A binder at this site on ClpS, an adapter protein of the ATP-dependent Clp protease from Rhizobium, faces a chemically mixed surface. Aromatic and aliphatic side chains from helices and loops lie close to a lysine, a glutamate and exposed backbone. The problem is to cover the nonpolar parts while leaving the polar groups with partners or with access to water.

The target sequence: MSENTTVKPTTKAKPKLERPKLYKVILLNDDYTPREFVTIVLKSVFRMSAEAGHRVMMTAHRMGLAVVVVCAKDIAETKAKEAVDLAKEAGFPLMFITEPEE

The starting binder, a nanobody of 123 residues: QVQLQESGGGLVQAGGSLRLSCAASERLSLDFIVGWFRQAPGREREFLAQISLRIGYTYYAESVKDRTTISRDNAKNTVYLEMNNLNADDTGIYFCAARDKNRSRYNLEPQYWGQGTQVTVSS

In silico complex, binder last:
């Protein structure tokens, strides 16, 4: 039995695909939020491994900020808001922001 | 105006435990973070532990986390501190304090303080 494809309607060209605009979620360093809490947020909200979370925290400490993930705009904004809200409810000033990847 | 009153202090034997209570004069808003601090004579006030009243998240100073528990009973408007395996360095005045987590993002200084309760650990 061959896998011959049935005839399809003729289309002259595929629609031009727009490249999805990706956004960075960025962790900002601060001097008040405990490392233990930052680890909880990176694990629970962003599903990071312990090793990846440690590297992100070290980068943020050293450079003042670190990229956590790059993803679609709606997802990036949702995750950043979830992380900031969790920090606020725990009583810490931890901040995540989003910006376009360009 | 929130007023806080500590109780449960006194003389405790080395190796023993303490259980302190922090009662509020009014129903505490769930927007408060309640913490415990202590101060030995001639030293600066030291943070021990805090709890978020809304979500119950607890955070402890590293120096005491292995033997300390903070908890809340919202029905009684009370926050508790338990500390085990006491030694002479635990002697001091213990304060509870409350801060509104919505008041300032980066100023973690509590707005309301209790009068303090003395804990003295004898050897």
């Amino acid at each position: 039995m061959s896998e011959n494809t049935t005839v399809k309607p003729t289309t002259k060209a595929k629609p031009k695909l727009e490249r999805p605009k990706l956004y960075k979620v960025i962790l900002l360093n601060d001097d008040y939020t405990p490392r233990e809490f930052v680890t909880i947020v990176l694990k629970s909200v962003f599903r990071m491994s312990a090793e990846a979370g440690h590297r992100v925290m070290m980068t943020a400490h050293r450079m003042g900020l670190a990229v956590v993930v790059v993803c679609a705009k709606d997802i990036a904004e949702t995750k950043a808001k979830e992380a900031v809200d969790l920090a606020k409810e725990a009583g810490f000033p931890l901040m995540f922001i989003t910006e376009p990847e360009e | 105006q929130v007023q806080l009153q500590e109780s449960g202090g006194g003389l405790v034997q080395a190796g023993g435990s303490l259980r302190l209570s922090c009662a509020a004069s009014e129903r505490l808003s769930l927007d408060f973070i309640v913490g415990w601090f202590r101060q030995a004579p001639g030293r600066e006030r030291e943070f021990l532990a805090q709890i978020s009243l809304r979500i119950g998240y607890t955070y402890y100073a590293e120096s005491v986390k292995d033997r300390t528990t903070i908890s809340r009973d919202n029905a009684k408007n009370t926050v508790y501190l338990e500390m085990n395996n006491l030694n002479a360095d635990d002697t001091g005045i213990y304060f509870c304090a409350a801060r509104d987590k919505n008041r300032s993002r980066y100023n973690l200084e509590p707005q309301y303080w209790g009068q303090g309760t003395q804990v003295t650990v004898s050897s």

Residues are numbered sequentially along each chain, not by an antibody scheme. All structures here are predicted, and each effect reflects a computed score for the interface rather than a measurement. Every round makes a swap in the running best, initially the starting binder, and is compared with it.

## Round 1: Y57W

Y57W, in CDR2, is far inferior by the score. The tyrosine lies against a hydrophobic patch formed by target F37, I40, A90 and F92, whereas the tryptophan variant cannot be placed reliably on the target. The larger indole may not fit, although the patch suits an aromatic ring.

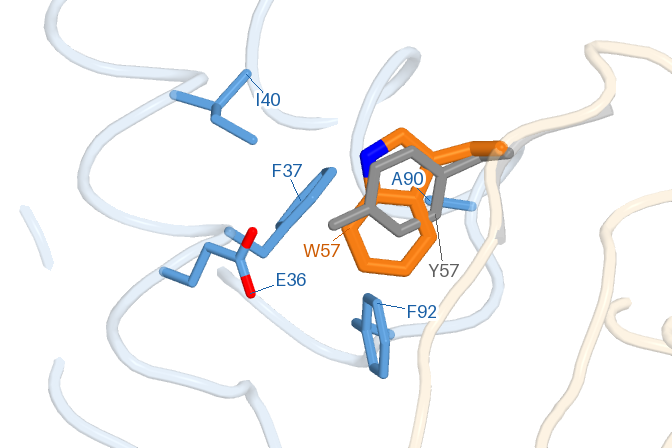
Y57W beside target E36, F37, I40, A90 and F92, with the old side chain gray, the new one orange and target residues blue. The close-ups each come from a single predicted structure, whose polar contacts are dashed; the text follows the consensus of the predictions, so the two can differ.

## Round 2: S52T

The CDR2 swap S52T is computed to be strongly unfavorable. Serine makes a hydrogen bond to the backbone of target E89, and with threonine the model finds no dependable binding mode. Both carry a hydroxyl, so the added methyl group may crowd a close approach to the backbone.

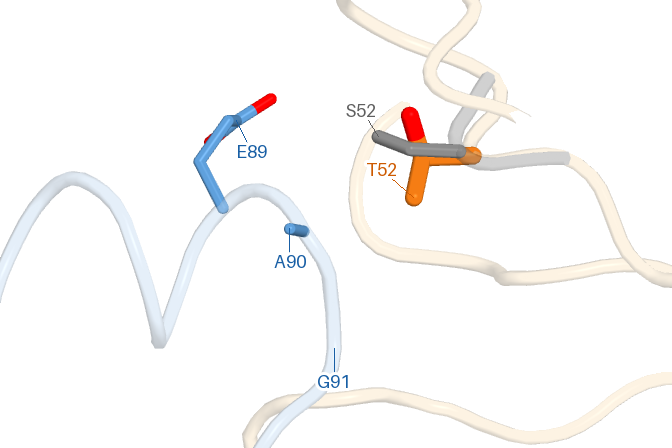
S52T near target E89, A90 and G91.

## Round 3: I55N

I55N, also in CDR2, is heavily disfavored by the calculation. Isoleucine rests against target E89 and A90, while asparagine leaves the arrangement of the complex uncertain. A polar amide is plausibly a poor substitute for a branched hydrocarbon in this contact.

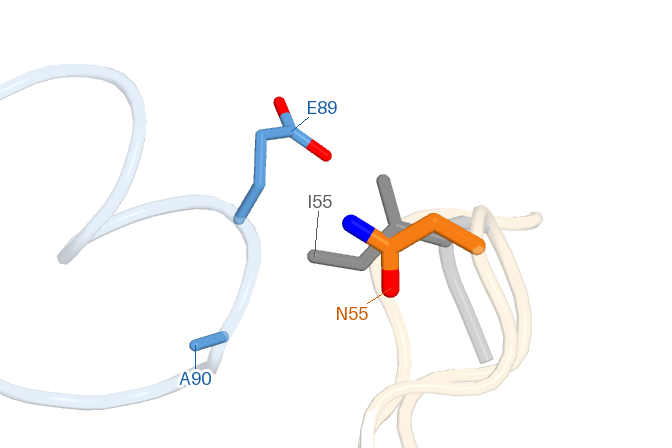
I55N, overlaid on the earlier design's pose, with target E89 and A90.

## Round 4: K101I

In CDR3, K101I is superior by the score and enters the running best. Lysine touches target K88 and E89 and forms a salt bridge with the latter. Isoleucine touches only K88, and binder R54 also loses its salt bridge to E89.

Exposed ion pairs often yield little net gain, because their charges must shed water. Placing a hydrocarbon instead of another positive charge beside target K88 may outweigh the loss.

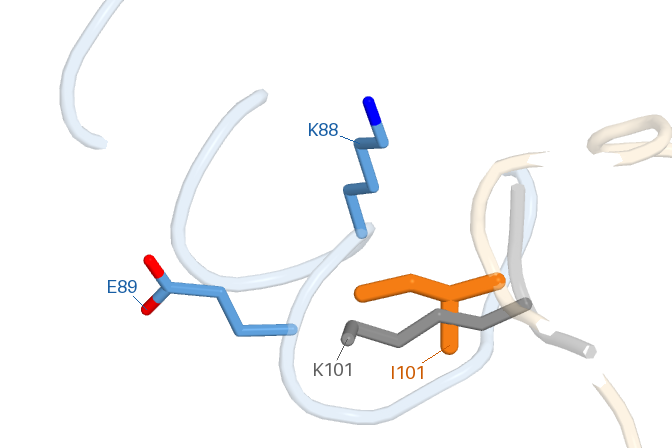
K101I beside target K88 and E89.

## Round 5: N102Y

The calculation disfavors N102Y, at the next CDR3 position. Asparagine forms a hydrogen bond with target K88, whereas tyrosine only leans against that residue. The ring's contact apparently does not repay the lost polar interaction.

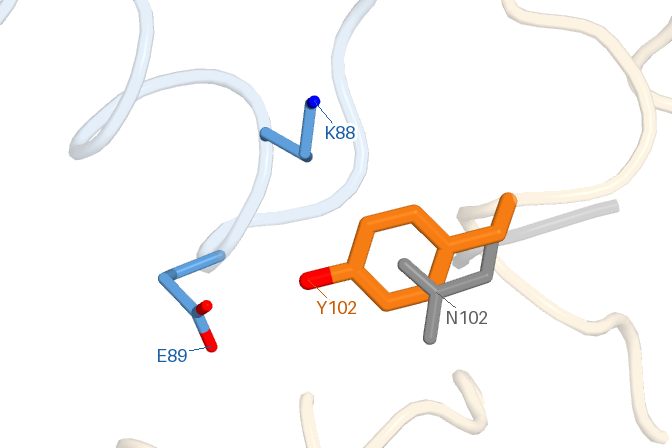
N102Y with target K88 and E89.

## Round 6: S104G

S104G is computed to be favorable and joins K101I in the running best. Neither serine nor glycine at this CDR3 position touches the target consistently, so contacts do not explain the gain. Glycine allows a wider range of backbone angles and might help the loop settle.

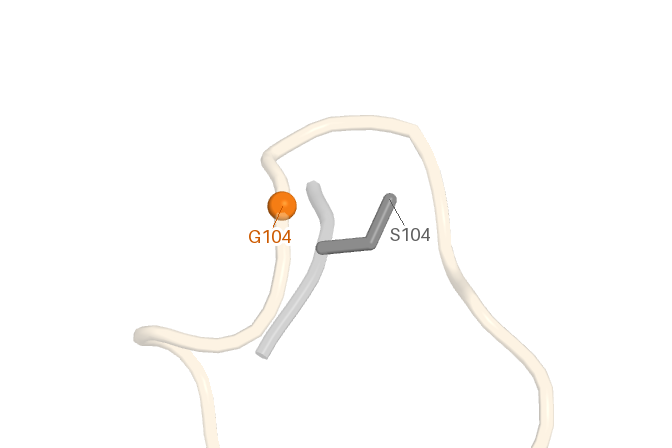
S104G, with no target residue close enough to be drawn.

## Round 7: N102Y

N102Y, now made alongside S104G, is inferior by the score. Once more, a hydrogen bond to target K88 gives way to simple contact with the ring. The same result in both backgrounds suggests that the preference for asparagine is local.

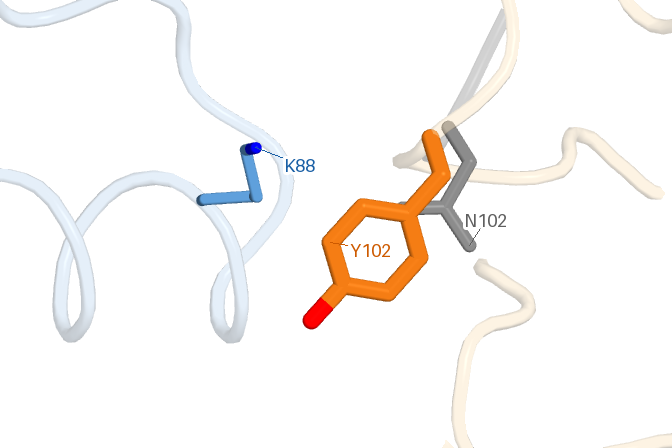
N102Y next to target K88.

## Round 8: R105L

The CDR3 swap R105L is strongly disfavored by the calculation. Arginine lies along target P93 and M95 and, in this design, donates a hydrogen bond to the backbone of target F92. Leucine instead meets target K88, G91, F92 and P93, while binder Y106 gains contact with target Y32.

Touching more residues need not improve an interface. The hydrogen bond and the reach to M95 are both gone, and the new packing seems not to replace them.

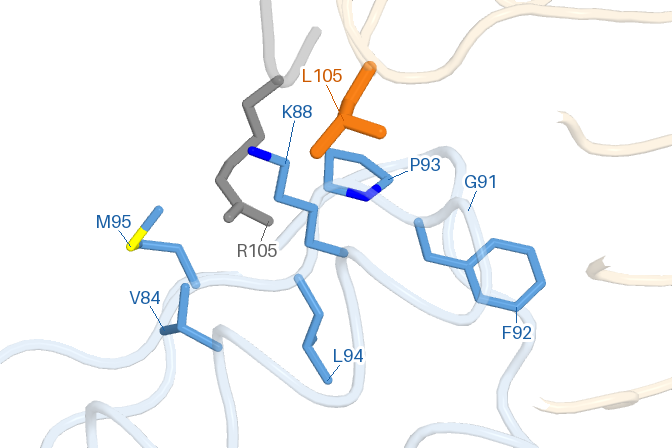
R105L among target V84, K88, G91, F92, P93, L94 and M95.

## Round 9: Y106L

Y106L is favored by the calculation and is carried forward with K101I and S104G. Both the old and the new CDR3 side chain sit against target P93, so the contacts leave the gain unexplained. Leucine may simply fit the nonpolar proline ring more comfortably.

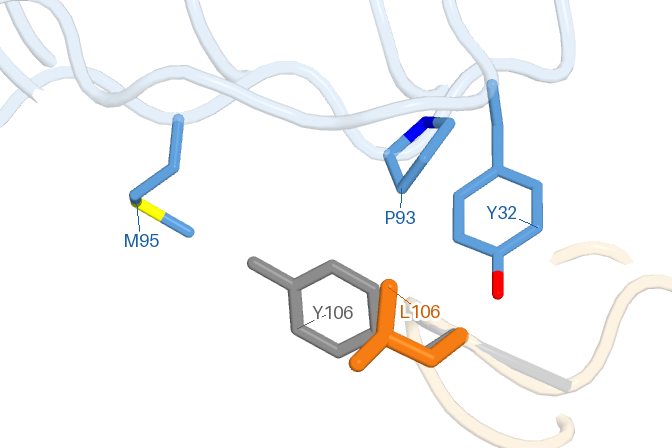
Y106L near target Y32, P93 and M95.

## Round 10: R105H

By the score, R105H is far inferior. In the running best, arginine now bonds to the backbone of target P93 and touches P93 and M95. Histidine keeps all of these interactions, so they cannot account for the drop. Arginine's length or positive charge may matter, since histidine is shorter and mostly neutral.

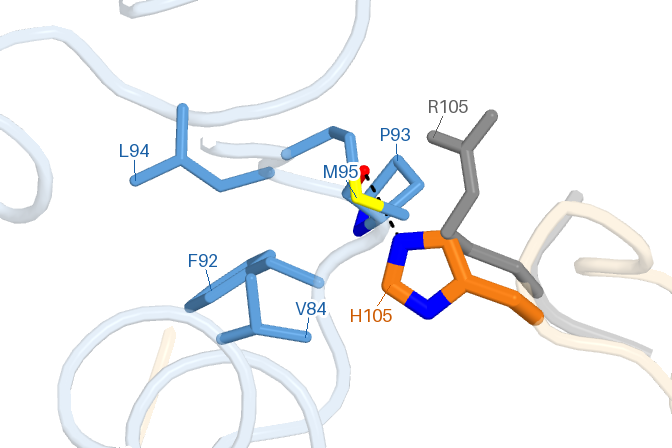
R105H with target V84, F92, P93, L94 and M95.

## Round 11: D100N

D100N, in CDR3, is computed to be unfavorable. Neither residue makes lasting contact with the target, and the interface offers no direct explanation. The swap removes a negative charge with little change in shape, so the aspartate may help organize the binder's own loop.

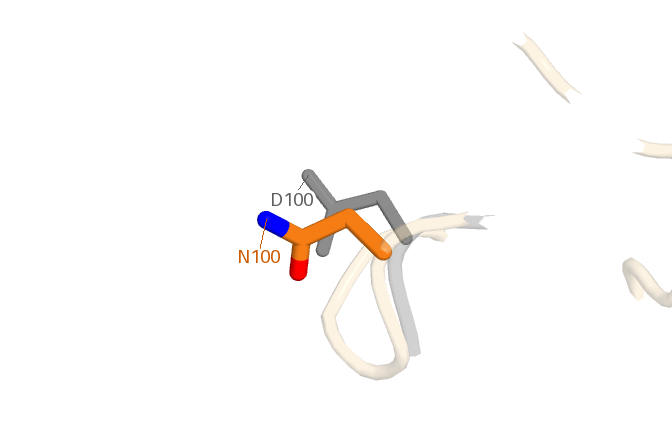
D100N, with no target residue within drawing range.

## Round 12: R54K

R54K, in CDR2, is about level with the running best by the score and is not kept. Arginine touches target E89, and lysine does the same while adding a salt bridge. As in round 4, ion pairing with this glutamate appears to count for little.

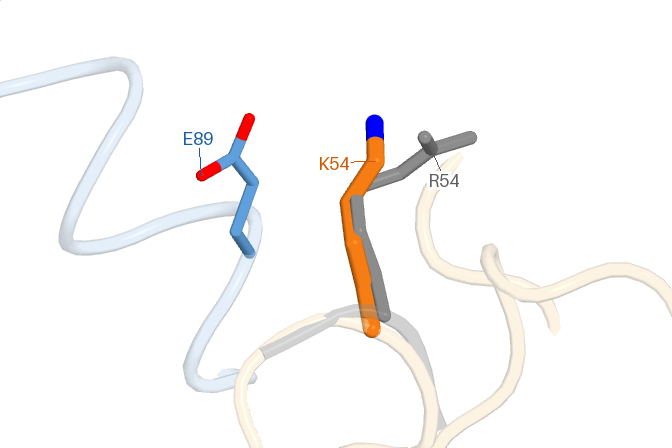
R54K beside target E89.

## Round 13: I33Y

The calculation strongly disfavors I33Y, in CDR1. Isoleucine sits against target G91, but the tyrosine variant yields no trustworthy model of the complex. Glycine lets a partner come right up to the main chain, and a large ring may obstruct that approach.

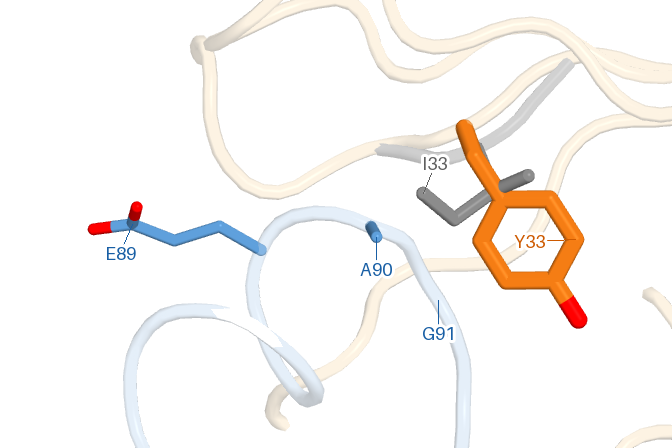
I33Y, overlaid on the earlier design's pose, with target E89, A90 and G91.

## Round 14: R105V

R105V is computed to be highly unfavorable. Valine still touches target P93 but loses arginine's backbone hydrogen bond and its contact with target M95, and binder L106 loses its own contact with P93. Taken with leucine and histidine, the result suggests that this position needs arginine's combination of reach, charge and hydrogen bonding.

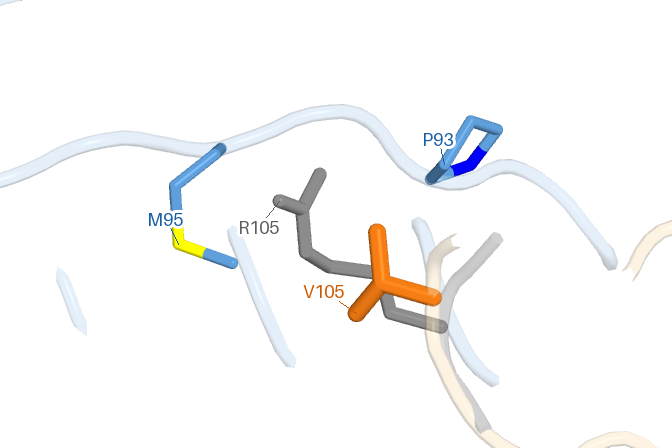
R105V near target P93 and M95.

## Round 15: Q50L

In CDR2, Q50L proves far inferior by the score. Glutamine only grazes target A90, G91 and F92, yet with leucine the binder's placement becomes unreliable. Such light contacts hardly explain the loss, though the amide may support neighboring binder residues or suit the nearby target backbone.

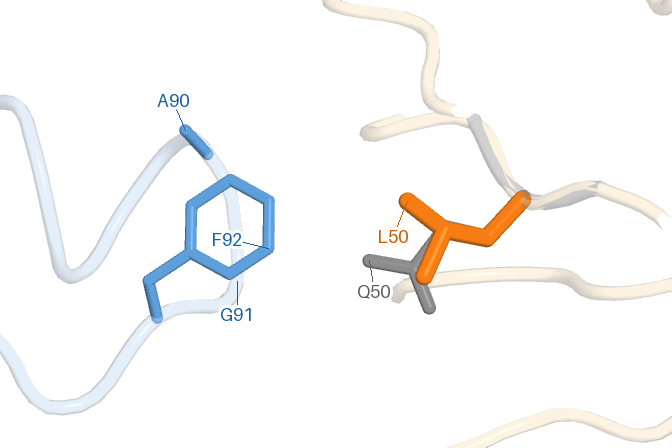
Q50L, overlaid on the earlier design's pose, with target A90, G91 and F92.

## Round 16: I55M

I55M is strongly disfavored by the calculation. Isoleucine covers target E89 and A90, whereas methionine, like asparagine before it, gives no well-defined complex. Because methionine is also nonpolar, hydrophobicity alone seems insufficient, and isoleucine's compact, branched shape is probably important.

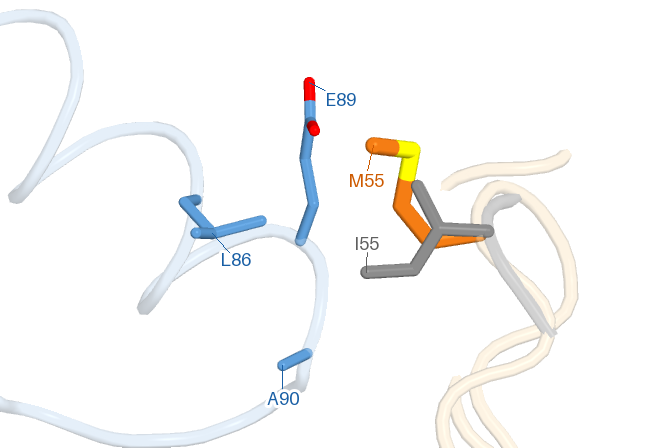
I55M, overlaid on the earlier design's pose, with target L86, E89 and A90.

## What the site asks of a binder

The best design overall carries K101I, S104G and Y106L. It is far superior to the starting binder by the score, and its interface is predicted with confidence.

Its sequence: QVQLQESGGGLVQAGGSLRLSCAASERLSLDFIVGWFRQAPGREREFLAQISLRIGYTYYAESVKDRTTISRDNAKNTVYLEMNNLNADDTGIYFCAARDINRGRLNLEPQYWGQGTQVTVSS

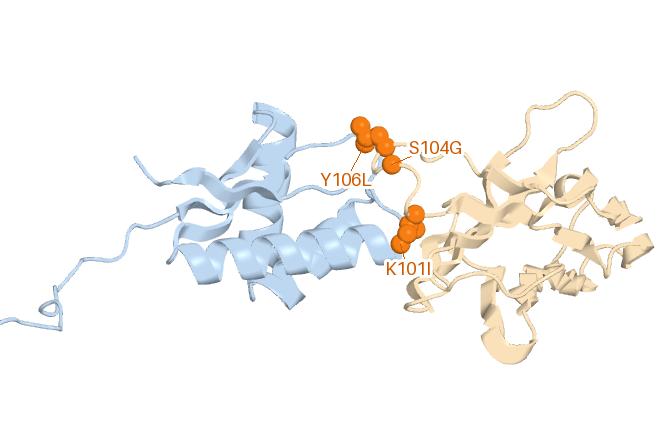
The final complex, with the target pale blue, the binder pale orange and side chains that differ from the start shown as orange spheres.

The predictions favor a closely fitted core from CDR1 and CDR2. Binder Y57 covers target F37, A90 and F92, with binder Y59, which was not varied, against target P34 and F92. Around target E89 to G91, the binder is best served by a small hydroxyl at 52, isoleucine at 33 and 55, and glutamine at 50. Added bulk is to be avoided here, and even conservative swaps are poorly tolerated.

In CDR3, the predictions favor aliphatic side chains at 101 and 106, against target K88 and P93 respectively, and a hydrogen-bonding asparagine at 102 rather than an aromatic ring. Position 105 calls for arginine, reaching the target backbone and M95, over any of the shorter residues tried. The untested binder residues R99 and L108 add a hydrogen bond to the backbone of target G91 and contact with target Y32. Away from the contact surface, glycine is preferred at 104 and aspartate at 100.

Salt bridges to target E89 appear dispensable. The predictions instead favor snug nonpolar contact combined with well-placed hydrogen bonds to the target's backbone and to its K88.